# Side-chain swaps in an antibody Fv against a Brevundimonas DUF3768 protein

The target is a DUF3768 domain-containing protein from Brevundimonas.

Target sequence: MSDDRRARICALNDQLRCNHIGGRIVLTPGVVDRGQAFLLTALDAIRRFDEFNEGCDPYGERDFGAITIGSDRLFWKIDYYDQSLTSAAVDPAEETGCVRVMTVMLAAEY

Starting Fv, numbered sequentially along each chain: VH: EVQLVQSGAEVKKPGESLKISCKGSGYTFTYYFIGWVRQMPGKGLEWMGIIDPDDSVTRYSPSFQGQVTISADKSISTAYLQWSSLKASDTAMYYCARFAGRNPHRGLDIWGQGTMVTVSS VL: DIQMTQSPSTLSASVGDRVTITCRASQSVIGYIAWYQQRPGKAPKLLIYKAYNLQSGVPSRFSGSGSGTEFTLTISSLQPDDFATYYCQHNSPLSPQLTFGQGTKVEIK

The two are predicted to dock like this:
Amino acid sequence: MSDDRRARICALNDQLRCNHIGGRIVLTPGVVDRGQAFLLTALDAIRRFDEFNEGCDPYGERDFGAITIGSDRLFWKIDYYDQSLTSAAVDPAEETGCVRVMTVMLAAEY
Amino acid sequence: EVQLVQSGAEVKKPGESLKISCKGSGYTFTYYFIGWVRQMPGKGLEWMGIIDPDDSVTRYSPSFQGQVTISADKSISTAYLQWSSLKASDTAMYYCARFAGRNPHRGLDIWGQGTMVTVSS
Amino acid sequence: DIQMTQSPSTLSASVGDRVTITCRASQSVIGYIAWYQQRPGKAPKLLIYKAYNLQSGVPSRFSGSGSGTEFTLTISSLQPDDFATYYCQHNSPLSPQLTFGQGTKVEIK
């Protein structure tokens, strides 16, 4: 049974989001400023995130979400880069040649 | 060279069918989404819809749902925009364009030259 | 859907002028704005993606800024080739419709 390319992209995104494997995690200054306890709570909420639907995930790649920690609204997103970090990855369904980056940010920063 | 080449201009009458094409070259066609954009004469750009040419999954703007068909034939690296029954209000320039990277968040980095469709009695 | 409103609709400018075009979204797009240039009779060309990032091959006189719901495209010193119509488009994952602004025409004064 051949795998759907979209399904492979989702699996790699979930691996990064849930297990912190297969990519890089980048934190914005606002997230860093909140301290380690806040960060761990946010990463746990991102790991548990399951609101992938037509309104929040219209292209079916499981690459974006919003969470709330206390009074702070955060976004997380996954981007796909080539090895030089200058362009989009050619094939995000393949780990070779793709640098997957998850960014965690405060909504207020953006 | 990475490019999208569209089929030539069309002059049609109301009620006729039409299928215009968008052929990709210089890159792996199935790795990138293709979008369609309408521009009525003297007007701005309008988003029509998107296709993943790898599995032909499509999404349409509500204004165009049921009005056109977006399709692709990955064996010949070609996407299509099709009408079953043209109206005079379909007179416009139609562009295909490729999204930068796999998801749409990086914008449309390669555009076809456009296909002018004129529908008049 | 997220509506995109550009201002001004038209501006007149001379070569060498600094030009600023504004795009407002009806809700936050979290920096997912692209800017396009369309010269008369030509297909659009991507200038800026994700609000700030200059597309490869685009001259450095073009720049993007903004956050939340308000974004700008700036041309630091207008050149003859820059007389064109400019469009913003959101590419936000918060909405499935990738709507364009209505356009800003930059005309020679």

All structures and binding outcomes here are computed predictions, untested by experiment.

1. The first variant makes the heavy-chain swaps R102K/P104A in CDR-H3. Arg102 forms a salt bridge with target Glu61 and lies against Ile9, Tyr80 and Pro92, while Pro104 touches target Tyr59. The variant ranks far lower than the starting design, which remains the incumbent. It has no reliable modelled pose. Lysine may replace arginine's broad, flat tip poorly, or losing proline may loosen the loop.

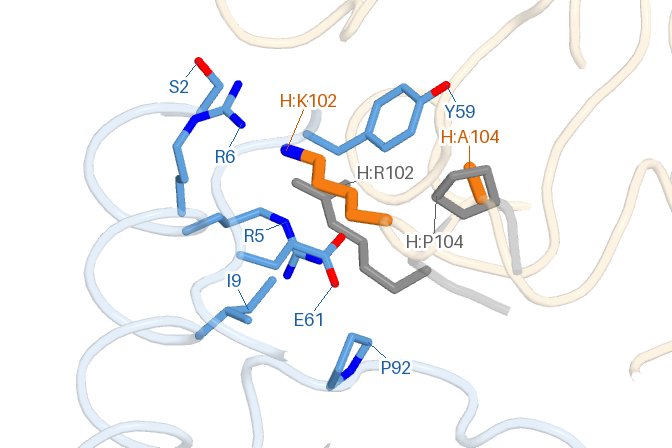
Heavy-chain R102K/P104A, with old side chains gray, new ones orange, and target residues, including Tyr59, Glu61 and Pro92, blue. Here and below, any dashes link polar atoms that lie close in one sampled model; the description keeps to bonds found in a majority of the models.

2. Light-chain I30W enlarges a CDR-L1 residue that rests on target Phe64 and Phe75. Predicted binding is worse, and the Fv cannot be placed with confidence. Tryptophan is probably too bulky for this aromatic patch.

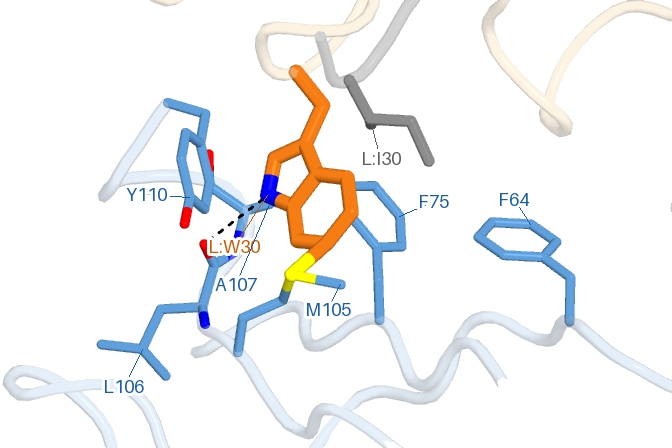
Light-chain I30W beside target Phe64, Phe75 and Tyr110.

3. Heavy-chain D52N/R59A/R102W alters Asp52, which pairs with target Arg6; Arg59, which hydrogen-bonds to the backbone of target Pro58; and Arg102, the partner of target Glu61. This combination ranks far lower. No dependable pose emerges. Removing charged partners is a plausible cause, but no single swap can be blamed.

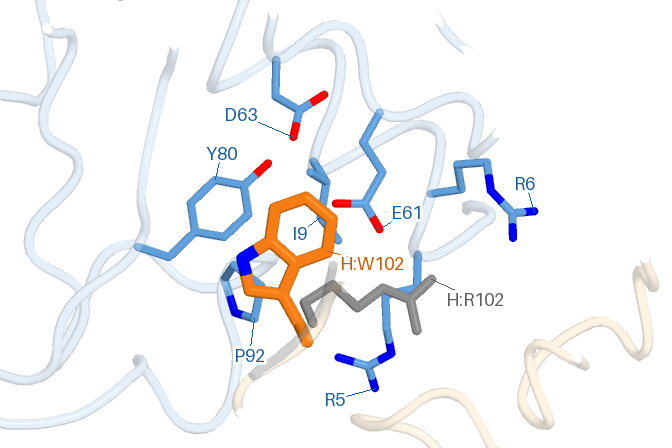
Heavy-chain R102W, overlaid on the incumbent's pose, near target Ile9, Glu61, Tyr80 and Pro92.

4. Heavy-chain D54E/P104I comes with light-chain L98I. Heavy-chain Asp54 makes a salt bridge to target Arg5, and the other two residues contact target Tyr59. The variant is predicted to bind more weakly. Its placement is uncertain, so contacts offer no explanation, though even swaps that preserve charge or hydrophobicity change reach and shape.

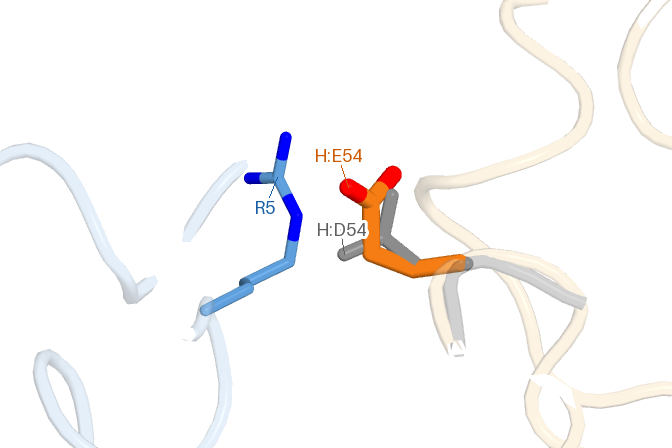
Heavy-chain D54E, overlaid on the incumbent's pose, beside target Arg5.

5. Heavy-chain D55A is paired with light-chain P96A. Asp55 forms a salt bridge with target Arg6, while Pro96 touches target Pro58 and hydrogen-bonds through its backbone to Tyr59. The pair ranks far below the incumbent and yields no trustworthy complex. The cost may lie in the missing charge, the missing proline ring, or both.

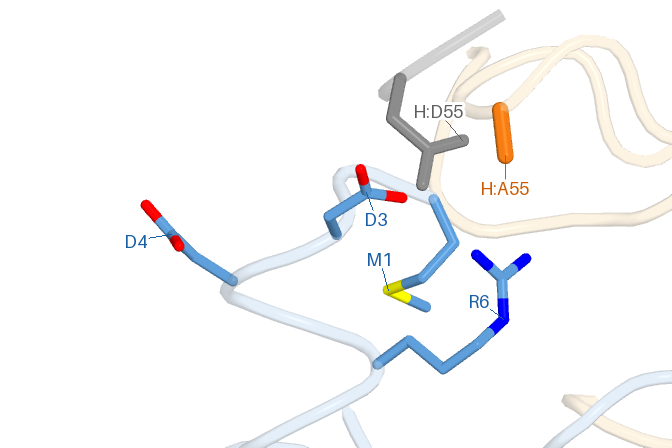
Heavy-chain D55A near target Asp3, Asp4 and Arg6.

6. Heavy-chain V57D/R106F joins light-chain Y32F. Val57 grazes target Arg6, Arg106 touches target Ala88, and Tyr32 lies against target Lys77. This variant is predicted to bind far better and becomes the incumbent. Phe106 reaches target Tyr81 as well as Ala88, Phe32 keeps the Lys77 contact, and Asp57 stays peripheral. New hydrogen bonds link heavy-chain Asn103 to target Glu61 and light-chain Ser28 to the backbone of target Tyr110, while light-chain Pro96 loses its bond. Aromatic packing by Phe106 is a plausible source of the gain, though its share cannot be isolated.

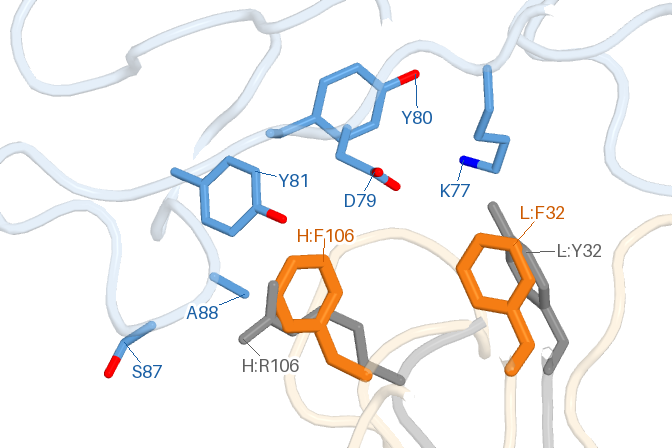
Heavy-chain R106F and light-chain Y32F with target Lys77, Tyr81 and Ala88.

7. Heavy-chain D55E/R102F/N103R changes the residues that pair with target Arg6 and Glu61, along with Asn103, which hydrogen-bonds to target Glu61 and Asp63. Much weaker binding is predicted, with no convincing pose. Every variant replacing heavy-chain Arg102 has fared badly, which suggests that it matters, although other swaps accompany it each time.

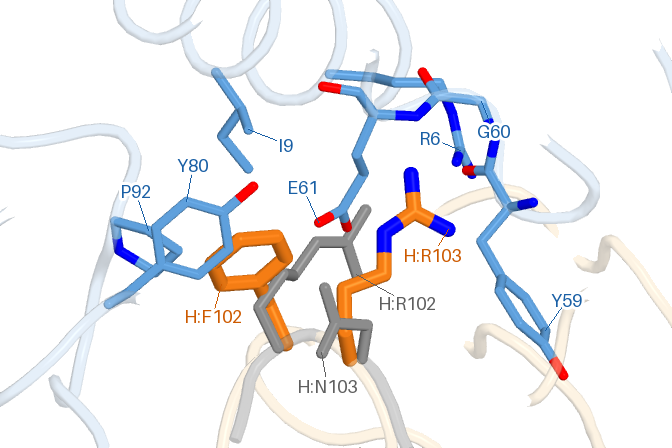
Heavy-chain R102F/N103R, overlaid on the incumbent's pose, near target Glu61, Tyr80 and Pro92.

8. Light-chain Q97I replaces a CDR-L3 residue with no persistent target contact. The ranking is essentially unchanged, and the swap is not kept. Isoleucine also fails to engage the target, which probably explains the indifference.

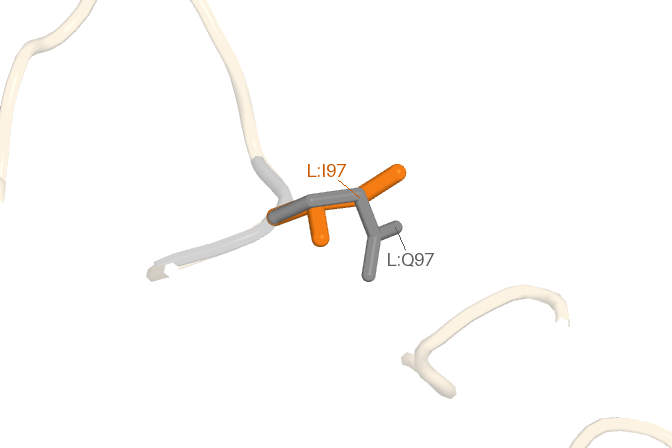
Light-chain Q97I, with no target residue close enough to draw.

9. Heavy-chain R59M replaces a CDR-H2 arginine that now pairs with target Glu54 and still hydrogen-bonds to the Pro58 backbone. The variant ranks higher and takes over as incumbent. Met59 gives up those polar bonds and lies against target Pro58 and Tyr59, while heavy-chain Ile50 loses contact with that tyrosine. In this background, a flexible nonpolar chain seems to suit the two rings better.

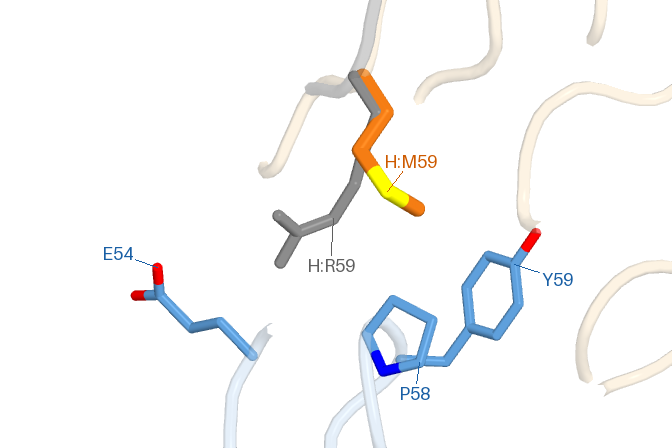
Heavy-chain R59M beside target Glu54, Pro58 and Tyr59.

10. Heavy-chain Y31E changes a CDR-H1 tyrosine nestled against target Arg5, Val90 and Asp91. The result is predicted to bind far worse. Glu31 still touches Arg5 and Asp91 but loses Val90. Reduced packing and repulsion from the nearby Asp91 probably outweigh any attraction to Arg5.

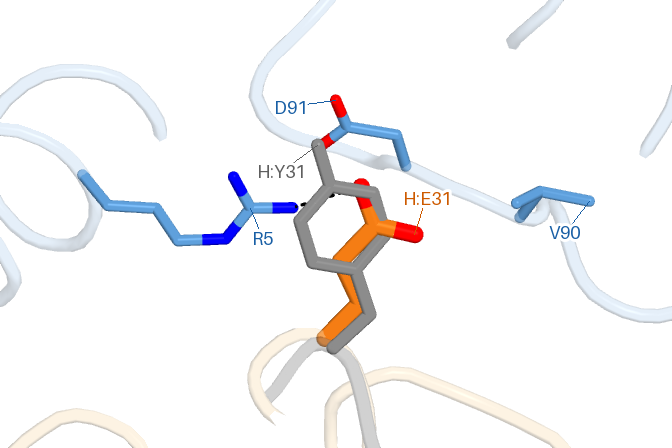
Heavy-chain Y31E with target Arg5, Val90 and Asp91.

11. Heavy-chain M59R accompanies light-chain P93I. Met59 contacts target Pro58 and Tyr59, and Pro93 contacts target Phe64 and Lys77. The variant ranks far lower, with no well-defined pose. Variant 6 has a defined pose and differs only in retaining Pro93, which points to P93I. The proline may shape CDR-L3 to fit this surface.

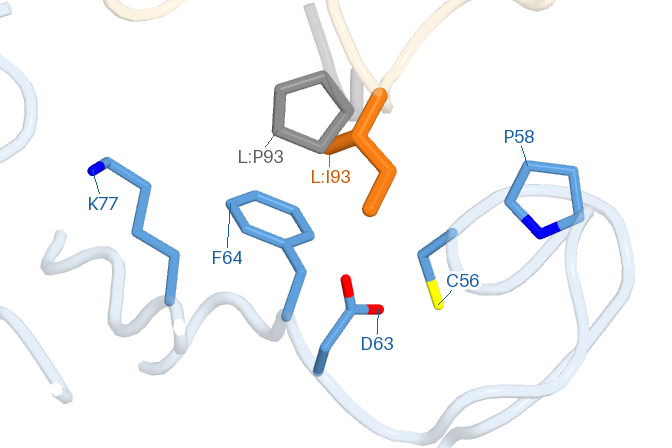
Light-chain P93I near target Asp63, Phe64 and Lys77.

12. Heavy-chain D57F/P104V replaces Asp57, which only brushes target Arg6, and Pro104, which touches target Tyr59. Tighter binding is predicted, making this the new incumbent. Phe57 lies against both Arg6 and Tyr59, and Val104 keeps the Tyr59 contact. Heavy-chain Ile50 returns to that tyrosine as Phe33 leaves it, and heavy-chain Asn103 gains hydrogen bonds to the backbone of target Ile78 and Tyr80. The ring may fill unused space, or valine may let CDR-H3 settle differently, and both could contribute.

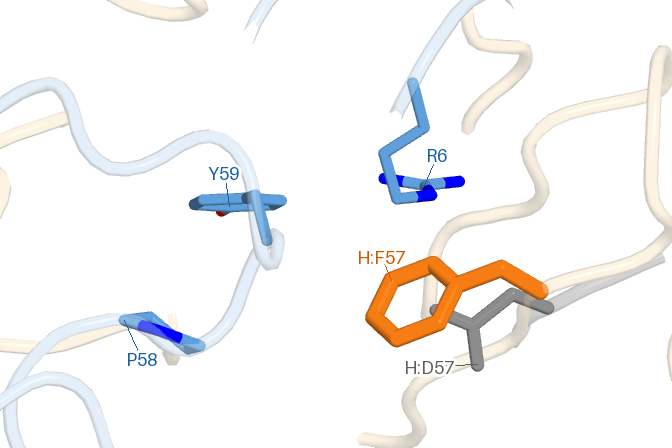
Heavy-chain D57F beside target Arg6, Pro58 and Tyr59.

13. Heavy-chain G101Y adds a large side chain where glycine scarcely reaches target Ala88. The variant ranks far lower. Tyr101 does contact Ala88, but heavy-chain Arg102 leaves target Tyr80, and heavy-chain Asn103 loses its bonds to the target backbone. Glycine's small size or flexibility probably lets its neighbours sit properly.

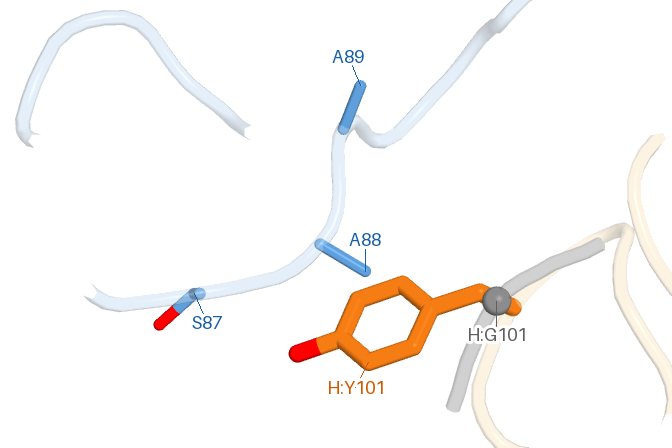
Heavy-chain G101Y near target Ser87, Ala88 and Ala89.

14. Heavy-chain D52E lengthens an acid that pairs with target Arg6. This variant is predicted to bind much more weakly. Glu52 keeps the salt bridge and reaches target Met1, but heavy-chain Ile50, Phe57 and Asn103 lose their respective contacts with target Tyr59, Arg6 and Ile78. The extra methylene appears to disturb the surrounding fit.

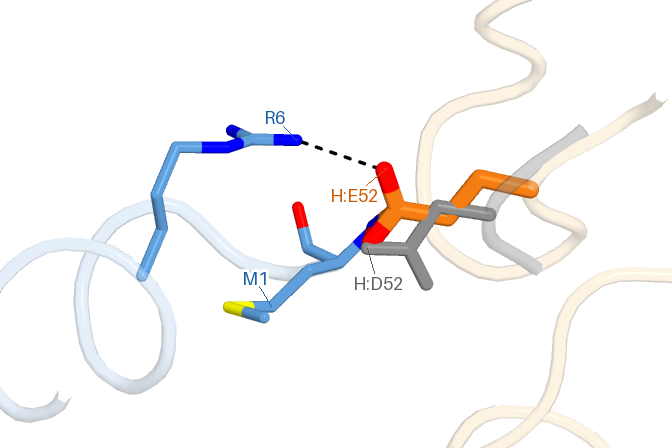
Heavy-chain D52E with target Met1 and Arg6.

15. Heavy-chain M59R is combined with light-chain I30L/N91S. Met59 touches target Pro58 and Tyr59, Ile30 touches target Phe64, Phe75 and Tyr110, and Asn91 has no lasting contact. The variant ranks about level with the incumbent, which stays. Arg59 recovers its polar bonds, Leu30 holds both phenylalanines but not Tyr110, and Ser91 remains uninvolved. A similarly sized aliphatic residue seems acceptable at light-chain position 30.

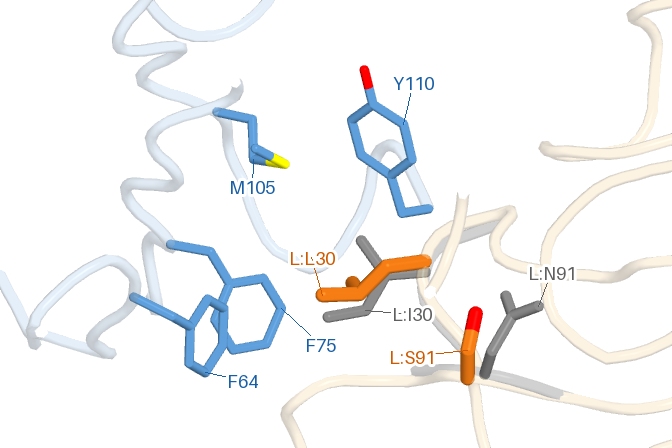
Light-chain I30L/N91S with target Phe64, Phe75 and Tyr110.

16. Heavy-chain M59R alone removes the methionine lying against target Pro58 and Tyr59. Predicted binding is about the same, so Met59 is retained. Arg59 bonds to target Glu54 and the Pro58 backbone, while heavy-chain Phe57 extends its packing to Pro58. Methionine's advantage in variant 9 thus appears to depend on context, perhaps because Phe57 now covers the same surface.

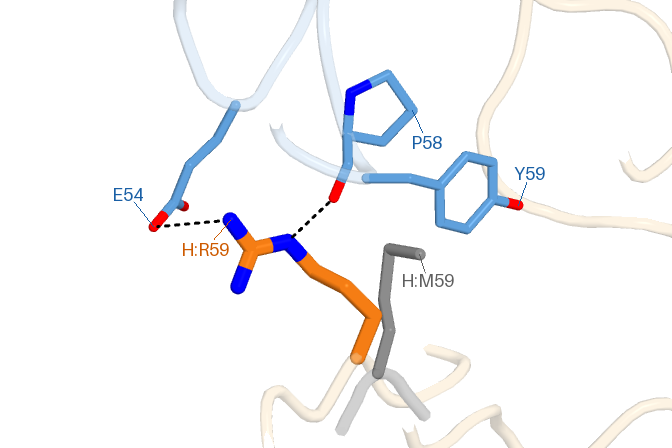
Heavy-chain M59R beside target Glu54, Pro58 and Tyr59.

The best design overall is variant 12, which carries heavy-chain V57F/R59M/P104V/R106F and light-chain Y32F relative to the start. It is predicted to bind far better than the starting design, with a confidently modelled interface.

Final Fv: VH: EVQLVQSGAEVKKPGESLKISCKGSGYTFTYYFIGWVRQMPGKGLEWMGIIDPDDSFTMYSPSFQGQVTISADKSISTAYLQWSSLKASDTAMYYCARFAGRNVHFGLDIWGQGTMVTVSS VL: DIQMTQSPSTLSASVGDRVTITCRASQSVIGFIAWYQQRPGKAPKLLIYKAYNLQSGVPSRFSGSGSGTEFTLTISSLQPDDFATYYCQHNSPLSPQLTFGQGTKVEIK

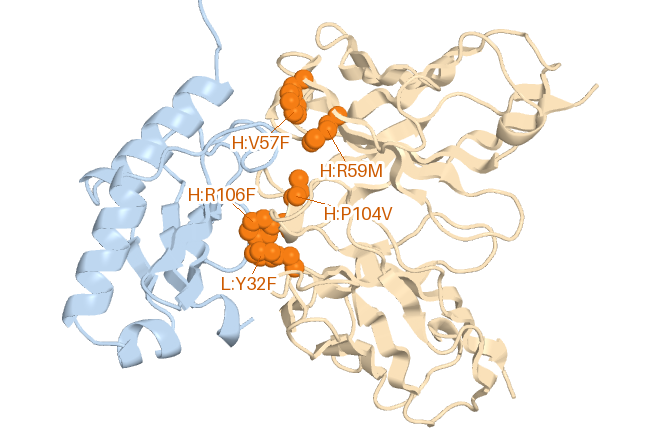
The final complex, with the target pale blue, the binder pale orange, and side chains that differ from the start as orange spheres.

Against this target, the predictions favor short acids near its Arg5 and Arg6, with nonpolar packing alongside. On the heavy chain, that means Asp52 and Asp55 paired with target Arg6, Tyr31 against target Arg5 and Val90, and Ile50, Phe57 and Val104 around target Tyr59. In that setting, heavy-chain position 59 accepts methionine or arginine. In CDR-H3, they favor Gly101, Arg102 facing target Glu61, Asn103 bonding to the target backbone, and Phe106 beside target Tyr81, although the evidence for positions 55, 57, 102, 103, 104 and 106 comes only from combined swaps.

On the light chain, the predictions favor a medium aliphatic residue at position 30 and proline at 93, both against target Phe64, with an aromatic ring at 32 against target Lys77. They disfavor large aromatics at light-chain 30 or heavy-chain 101, an acid at heavy-chain 31, and a longer acid at heavy-chain 52, even when its salt bridge survives.